The starting design is a 122-residue nanobody with no settled position on its target, a winged helix-turn-helix domain-containing protein from Syntrophoarchaeum. All structures and binding effects here are computed, and only experiments could confirm them.

Target sequence: MEERIGITAGKVWHLLSERGELALTNIVKEIDEPPSMVYMAIGWLAREGKLEFMASRRGRGQRVVLKGW

Starting nanobody: QVQLQESGGGLVQPGGSLRLSCSASGSSISGYVMGWYRQALGKQRELVANITSGNITNYIDSVKGRFTISRDNAKNMVYLQMNSLKPEDTAVYFCNAETLSLGRFGRFYSYWGQGTQVTVSS

Predicted complex (target, then binder):
């Protein structure tokens, strides 16, 4: 479990580094890991202070970017 | 492990320009977020600019429009073009490389150069 979260967090971080800001749903869709694992990895990155979250203009879902971008 | 070496610092008059270079060795920088930080005498080190592996750039407000960060992954180099220099830009400038390991427990690695002095003075 912990190993899988770390691996998935790496995939999410590198995806955001390559692409910039993405919708949460797009991150889940693009990462070849179960959605639950992707959300746990995002939670871990957020706890580490590595992400920023923004509301969608339509008020649905969230968008995510590496902190400071 | 990445080893970083800055160069290109020096003394310049206000309004002048300098180009800082950061040479990386040991690993490719292609998977890293690269950055320039500066530390003025008696101050804390502060971010100046960084650039993602996807070439997305970010600058602090005080340098926007004057400084440009760029990277050349093929040469393992990062640059900071500094134009319209002001006395308040005087500092030691440090190159930084940061990545998240894709390994077992996910770990952020951060590597620093030794710094290059930039002095803006008439």

Numbering runs sequentially along each chain, not by an antibody scheme. Each mutant is compared with the parent sequence, the best design so far.

Problem: Binder Arg104, in the CDR3 loop, has no dependable contacts to start with. Does R104L undermine binding?

Solution: No, it is predicted to keep pace. The nanobody still has no clear placement, and the parent sequence stays.

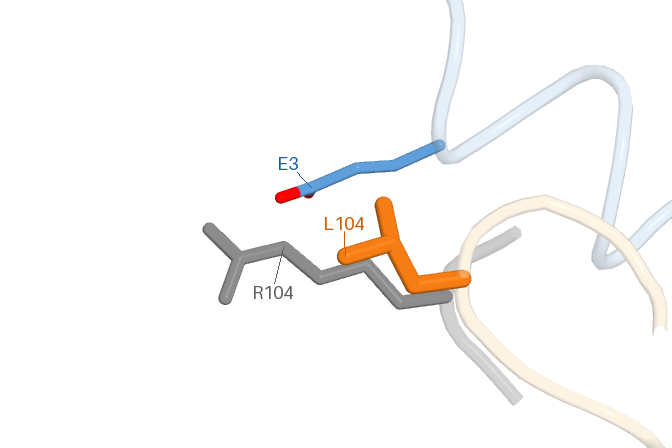
R104L near target Glu3, with the old side chain gray, the new one orange and target residues blue. The close-ups each come from a single predicted structure, whose polar contacts are dashed; the text counts only contacts that most of the models share.

Problem: Binder Leu100 and Gly106, also in CDR3, likewise lack defined partners. What does L100A/G106L do to affinity?

Solution: It raises predicted affinity, and both substitutions carry forward. A definite pose appears: Ala100 rests against target Trp13 and hydrogen-bonds through its backbone to His14, while Leu106 meets target Ala9. Less bulk at one spot and more hydrophobic surface at another may seat the loop, though neither is tested alone.

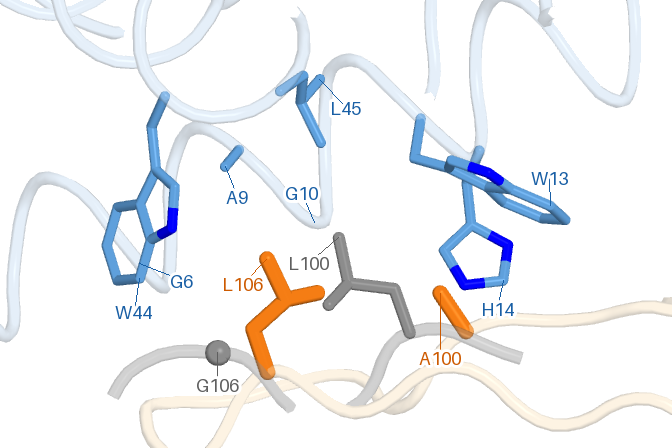
L100A/G106L with target Ala9, Trp13 and His14.

Problem: In CDR3, Gly103 grazes target Ile7, and Phe108 nestles among target Trp13, Leu45, Glu48 and Lys50. Is the effect of G103I/F108S positive, negative or null?

Solution: Strongly negative for predicted affinity, with no reliable pose left. Losing the aromatic ring is a plausible cause, but isoleucine could also crowd the loop.

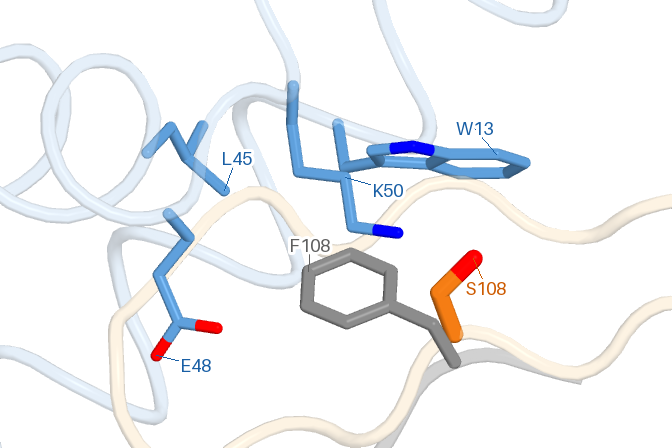
F108S overlaid on the parent's pose, with target Trp13, Leu45, Glu48 and Lys50.

Problem: In CDR2, Gly54 skims target Ser17 and Glu18, and Ile56 leans on target Arg19. Binder Leu106 and Phe108 cover the target's Ala9 and Trp13 region. Would G54R/I56L/L106N/F108Q make the binder better?

Solution: Probably not; it looks far worse, and its modelled placement becomes uncertain. Turning two hydrophobic contacts polar may be costly, although the four substitutions cannot be separated.

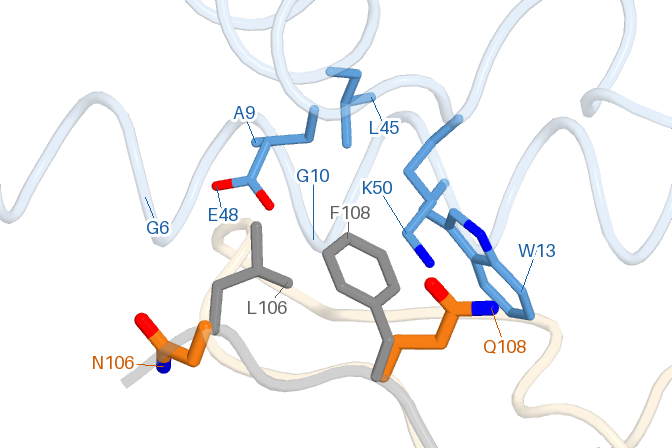
L106N/F108Q overlaid on the parent's pose, with target Ala9, Trp13 and Leu45.

Problem: Binder Ile56 lies against target Arg19. Does I56H affect binding?

Solution: It seems to: predicted binding improves, and this becomes the parent sequence. His56 contacts target Arg19 and Gly20 and hydrogen-bonds to the backbone of Glu18 and Arg19. Its polar ring probably suits the exposed backbone at this helix end. Binder Ser53 and Gly54 also gain backbone hydrogen bonds to target Ser17, while binder Asn50 loses its packing against target Trp69.

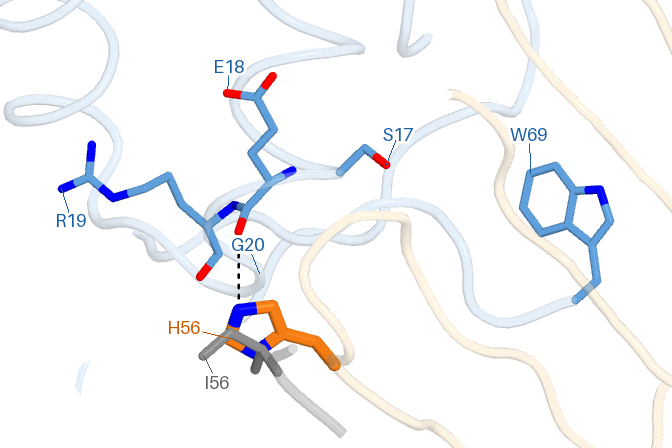
I56H with target Ser17, Glu18, Arg19 and Gly20.

Problem: In CDR3, Thr99 brushes target Trp13 and His14, which binder Ala100 engages directly. Does T99F/A100H undermine that arrangement?

Solution: Yes, severely, in the prediction. No convincing pose remains, perhaps because two rings cannot fit so close to the helix.

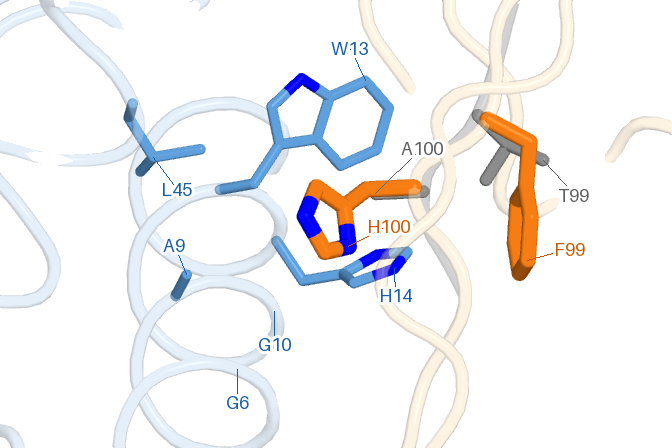
T99F/A100H with target Gly10, Trp13 and His14.

Problem: Binder Phe108 touches target Trp13, Leu45, Glu48 and Lys50. What does F108M do to affinity?

Solution: It lowers computed affinity. Met108 keeps only target Trp13 and Lys50. Binder Leu106 picks up target Leu45, but His56 loses its bond to target Glu18. A flexible chain apparently fills this patch less well than a flat ring.

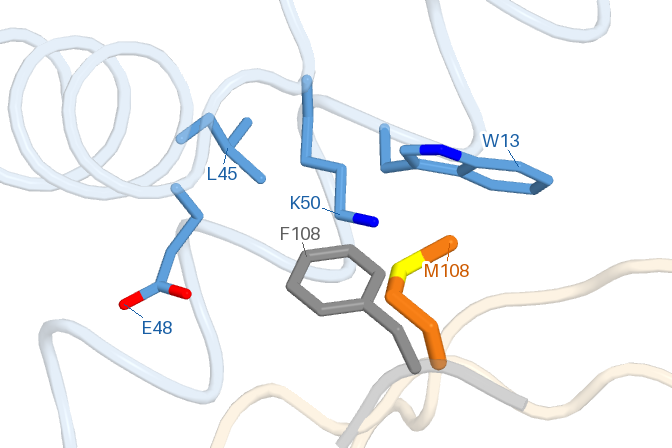
F108M with target Trp13, Leu45, Glu48 and Lys50.

Problem: Binder Arg104 now forms a salt bridge with target Glu3. Is the effect of R104Y positive, negative or null?

Solution: About null, as modelled, so arginine stays. Tyr104 lies against target Glu3 without the charge pairing, and binder Asn50 regains target Trp69. The salt bridge seems dispensable.

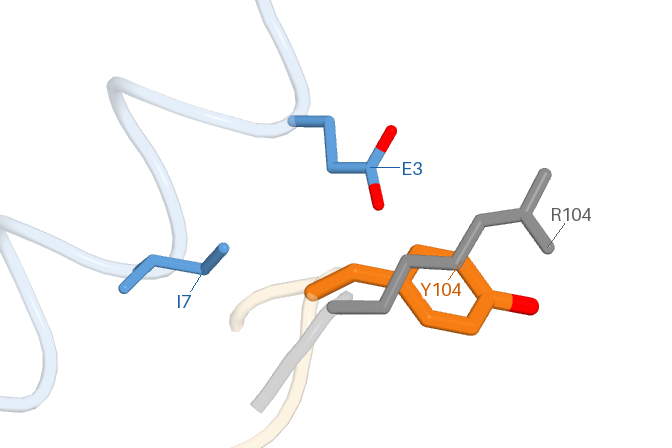
R104Y with target Glu3 and Ile7.

Problem: Binder Ala100 sits against target Trp13, its backbone bonded to His14. Would A100K make the binder better?

Solution: Probably not; predicted binding is far worse, with no dependable pose. Together with the leucine and histidine designs, this suggests room for only a small side chain.

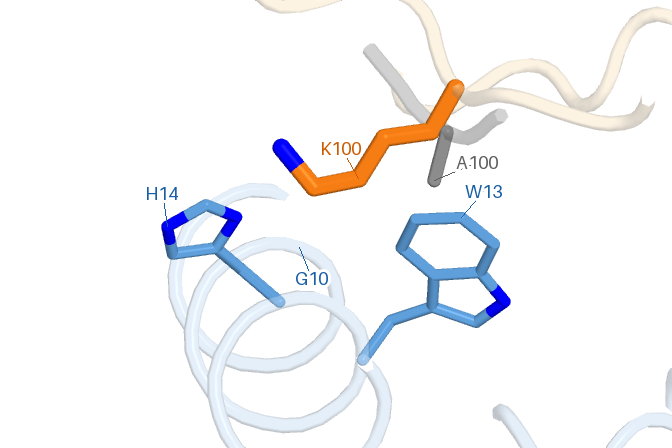
A100K with target Gly10, Trp13 and His14.

Problem: Binder Ser53 and Gly54 hydrogen-bond to target Ser17, while Ser101 and Gly103 lightly touch target Gly10 and Ile7, respectively. Does S53D/G54D/S101A/G103S affect binding?

Solution: It seems to: computed binding weakens sharply, and the placement is unresolved. Two aspartates might disrupt the Ser17 bonds and repel target Glu18, but no substitution is isolated.

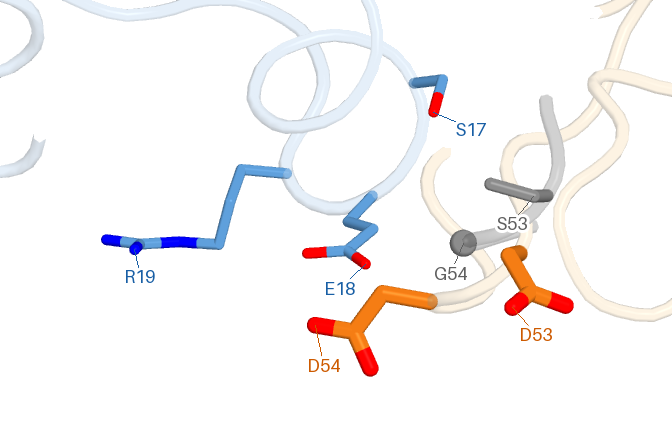
S53D/G54D with target Ser17, Glu18 and Arg19.

Problem: Binder Gly54 bonds backbone to backbone with target Ser17. Does G54I undermine the fit?

Solution: Yes, predicted binding falls and the pose becomes unclear. This turn may need glycine's small size or backbone freedom.

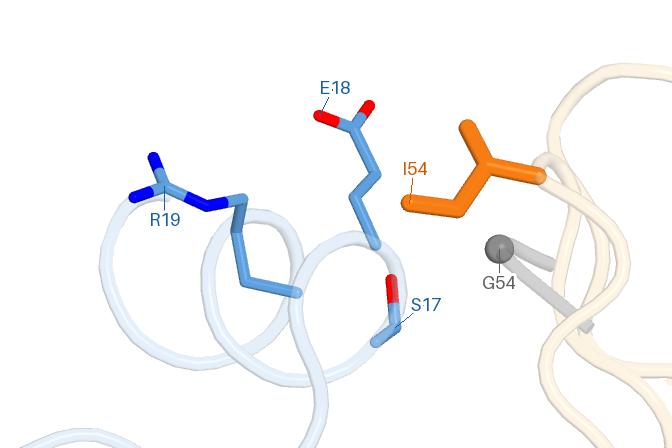
G54I with target Ser17, Glu18 and Arg19.

Problem: In CDR2, Asn58 just reaches target Gly68, while CDR3's Phe108 occupies the patch beside target Trp13. What does N58D/F108I do to affinity?

Solution: It greatly lowers expected affinity, leaving no trustworthy pose. Losing the ring fits the earlier results at 108, though the added negative charge may contribute.

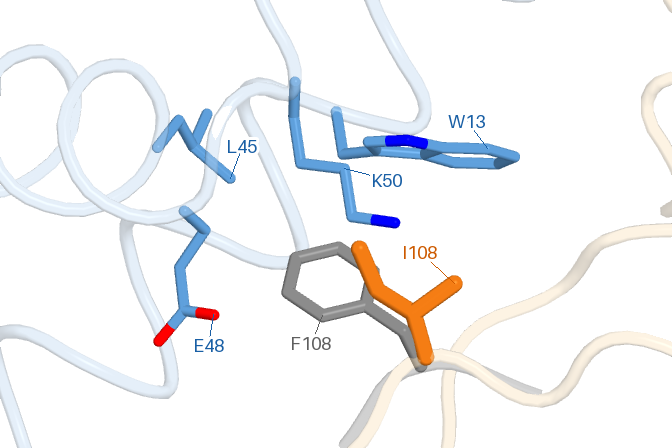
F108I overlaid on the parent's pose, with target Trp13, Leu45, Glu48 and Lys50.

Problem: Binder Asn58 makes only glancing contact with target Gly68. Is the effect of N58R positive, negative or null?

Solution: Positive for predicted affinity, and the substitution is kept. Arg58 hydrogen-bonds to the backbone of target Leu66 and lies against Trp69, likely thanks to its longer reach. Binder Thr99 also settles onto target Trp13.

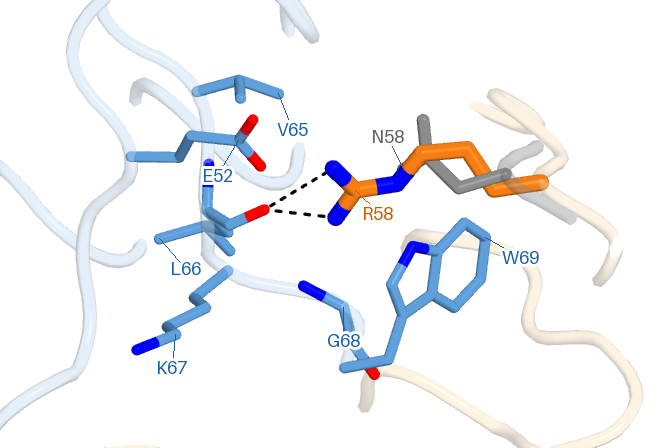
N58R with target Leu66, Gly68 and Trp69.

Problem: CDR2's Asn50 skims target Gly68 and Trp69. In CDR3, Thr99 contacts target Trp13, Leu102 contacts target His14, and Gly103 grazes target Ile7. Would N50F/T99N/L102E/G103S make the binder better?

Solution: Probably, yes; predicted binding improves, and all four carry forward. Phe50 presses on target Gly68. Asn99 and Glu102 hydrogen-bond to target His14, with Glu102 also lying along target Gly10 and Lys11. Ser103 bonds backbone to backbone with target Ile7.

Elsewhere, binder Tyr37 reaches target Trp69 and binder Glu98 forms a salt bridge with target Lys50, while Arg58 and Leu106 lose contact with target Trp69 and Gly6, respectively. Better polar matching along the helix may explain the gain, but the credit belongs to the set.

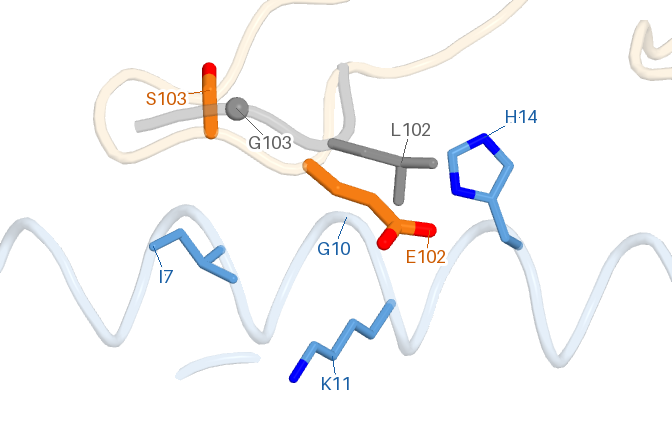
L102E/G103S with target Ile7, Gly10, Lys11 and His14.

Problem: Binder Ser53 hydrogen-bonds to target Ser17 through both backbone and side chain. Does S53Y affect binding?

Solution: It seems to: modelled binding weakens. Tyr53 rests on target Ser17 and Glu18 and bonds to the His14 backbone, apparently a poor trade for serine's close-range bonds.

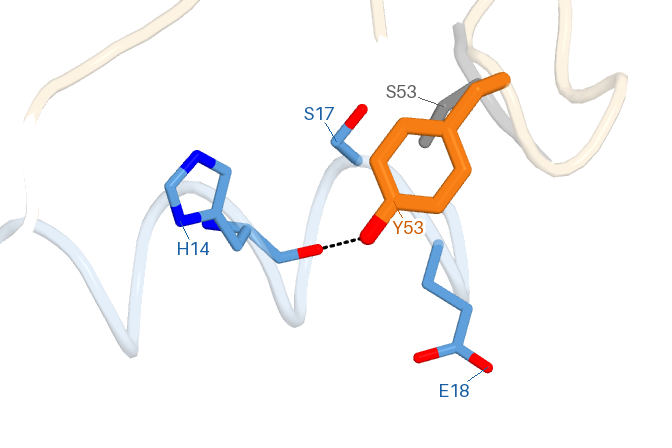
S53Y with target His14, Ser17 and Glu18.

Problem: Binder Val33, in CDR1, sits against target Trp13. Does V33E undermine the interface?

Solution: Yes, predicted binding drops steeply, and no clear pose survives. Burying a charge against tryptophan is the likely cost.

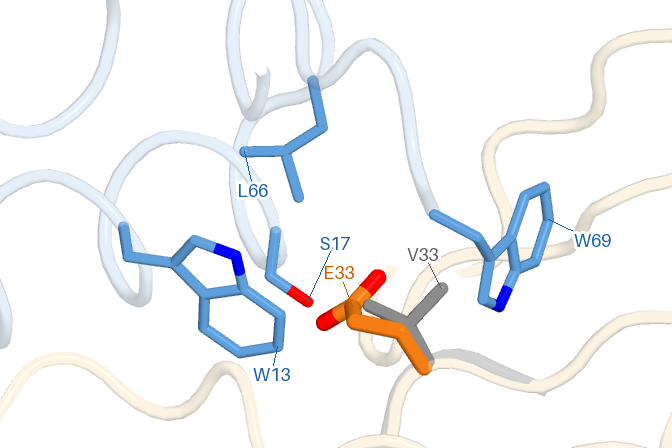
V33E overlaid on the parent's pose, with target Trp13, Ser17, Leu66 and Trp69.

Problem: Binder Arg107, in CDR3, has no consistent target partner. What does R107T do to affinity?

Solution: It raises predicted affinity and is kept. Thr107 has no lasting partner either, so contacts do not explain the gain.

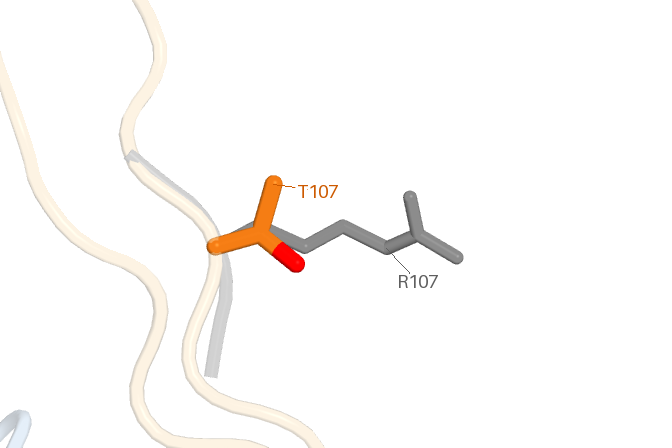
R107T, with no target residue close enough to draw.

That last mutant is the best design overall, with a confidently modelled interface and far better predicted binding than the start. It carries N50F/I56H/N58R/T99N/L100A/L102E/G103S/G106L/R107T.

Final nanobody: QVQLQESGGGLVQPGGSLRLSCSASGSSISGYVMGWYRQALGKQRELVAFITSGNHTRYIDSVKGRFTISRDNAKNMVYLQMNSLKPEDTAVYFCNAENASESRFLTFYSYWGQGTQVTVSS

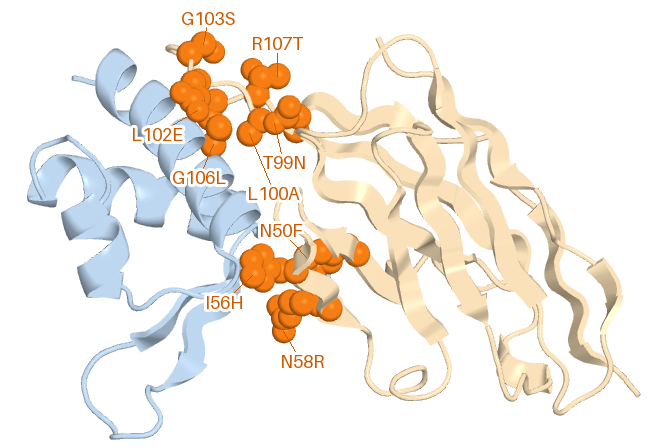
The final complex, with the target pale blue, the binder pale orange and side chains changed from the start as orange spheres.

For this target, the predictions favor surrounding its Trp13 with nonpolar side chains of the right size: valine at binder position 33, a small alanine at 100 and a phenylalanine ring at 108. Binder Leu106 extends that surface to target Ala9 and Trp44. Polar partners border it, with binder Asn99 and Glu102 bonding to target His14, and binder Glu98 pairing with target Lys50.

In CDR2, they favor compact Ser53 and Gly54 against target Ser17, and histidine at 56 to bond with the backbone at the helix end. Binder Phe50 covers the target's tail, while the long Arg58 reaches the backbone of target Leu66 and, in the final model, forms a salt bridge with target Glu52.

Binder position 104 looks tolerant. The predictions argue against bulk at 53, 54 or 100, a negative charge at 33, and giving up the ring at 108.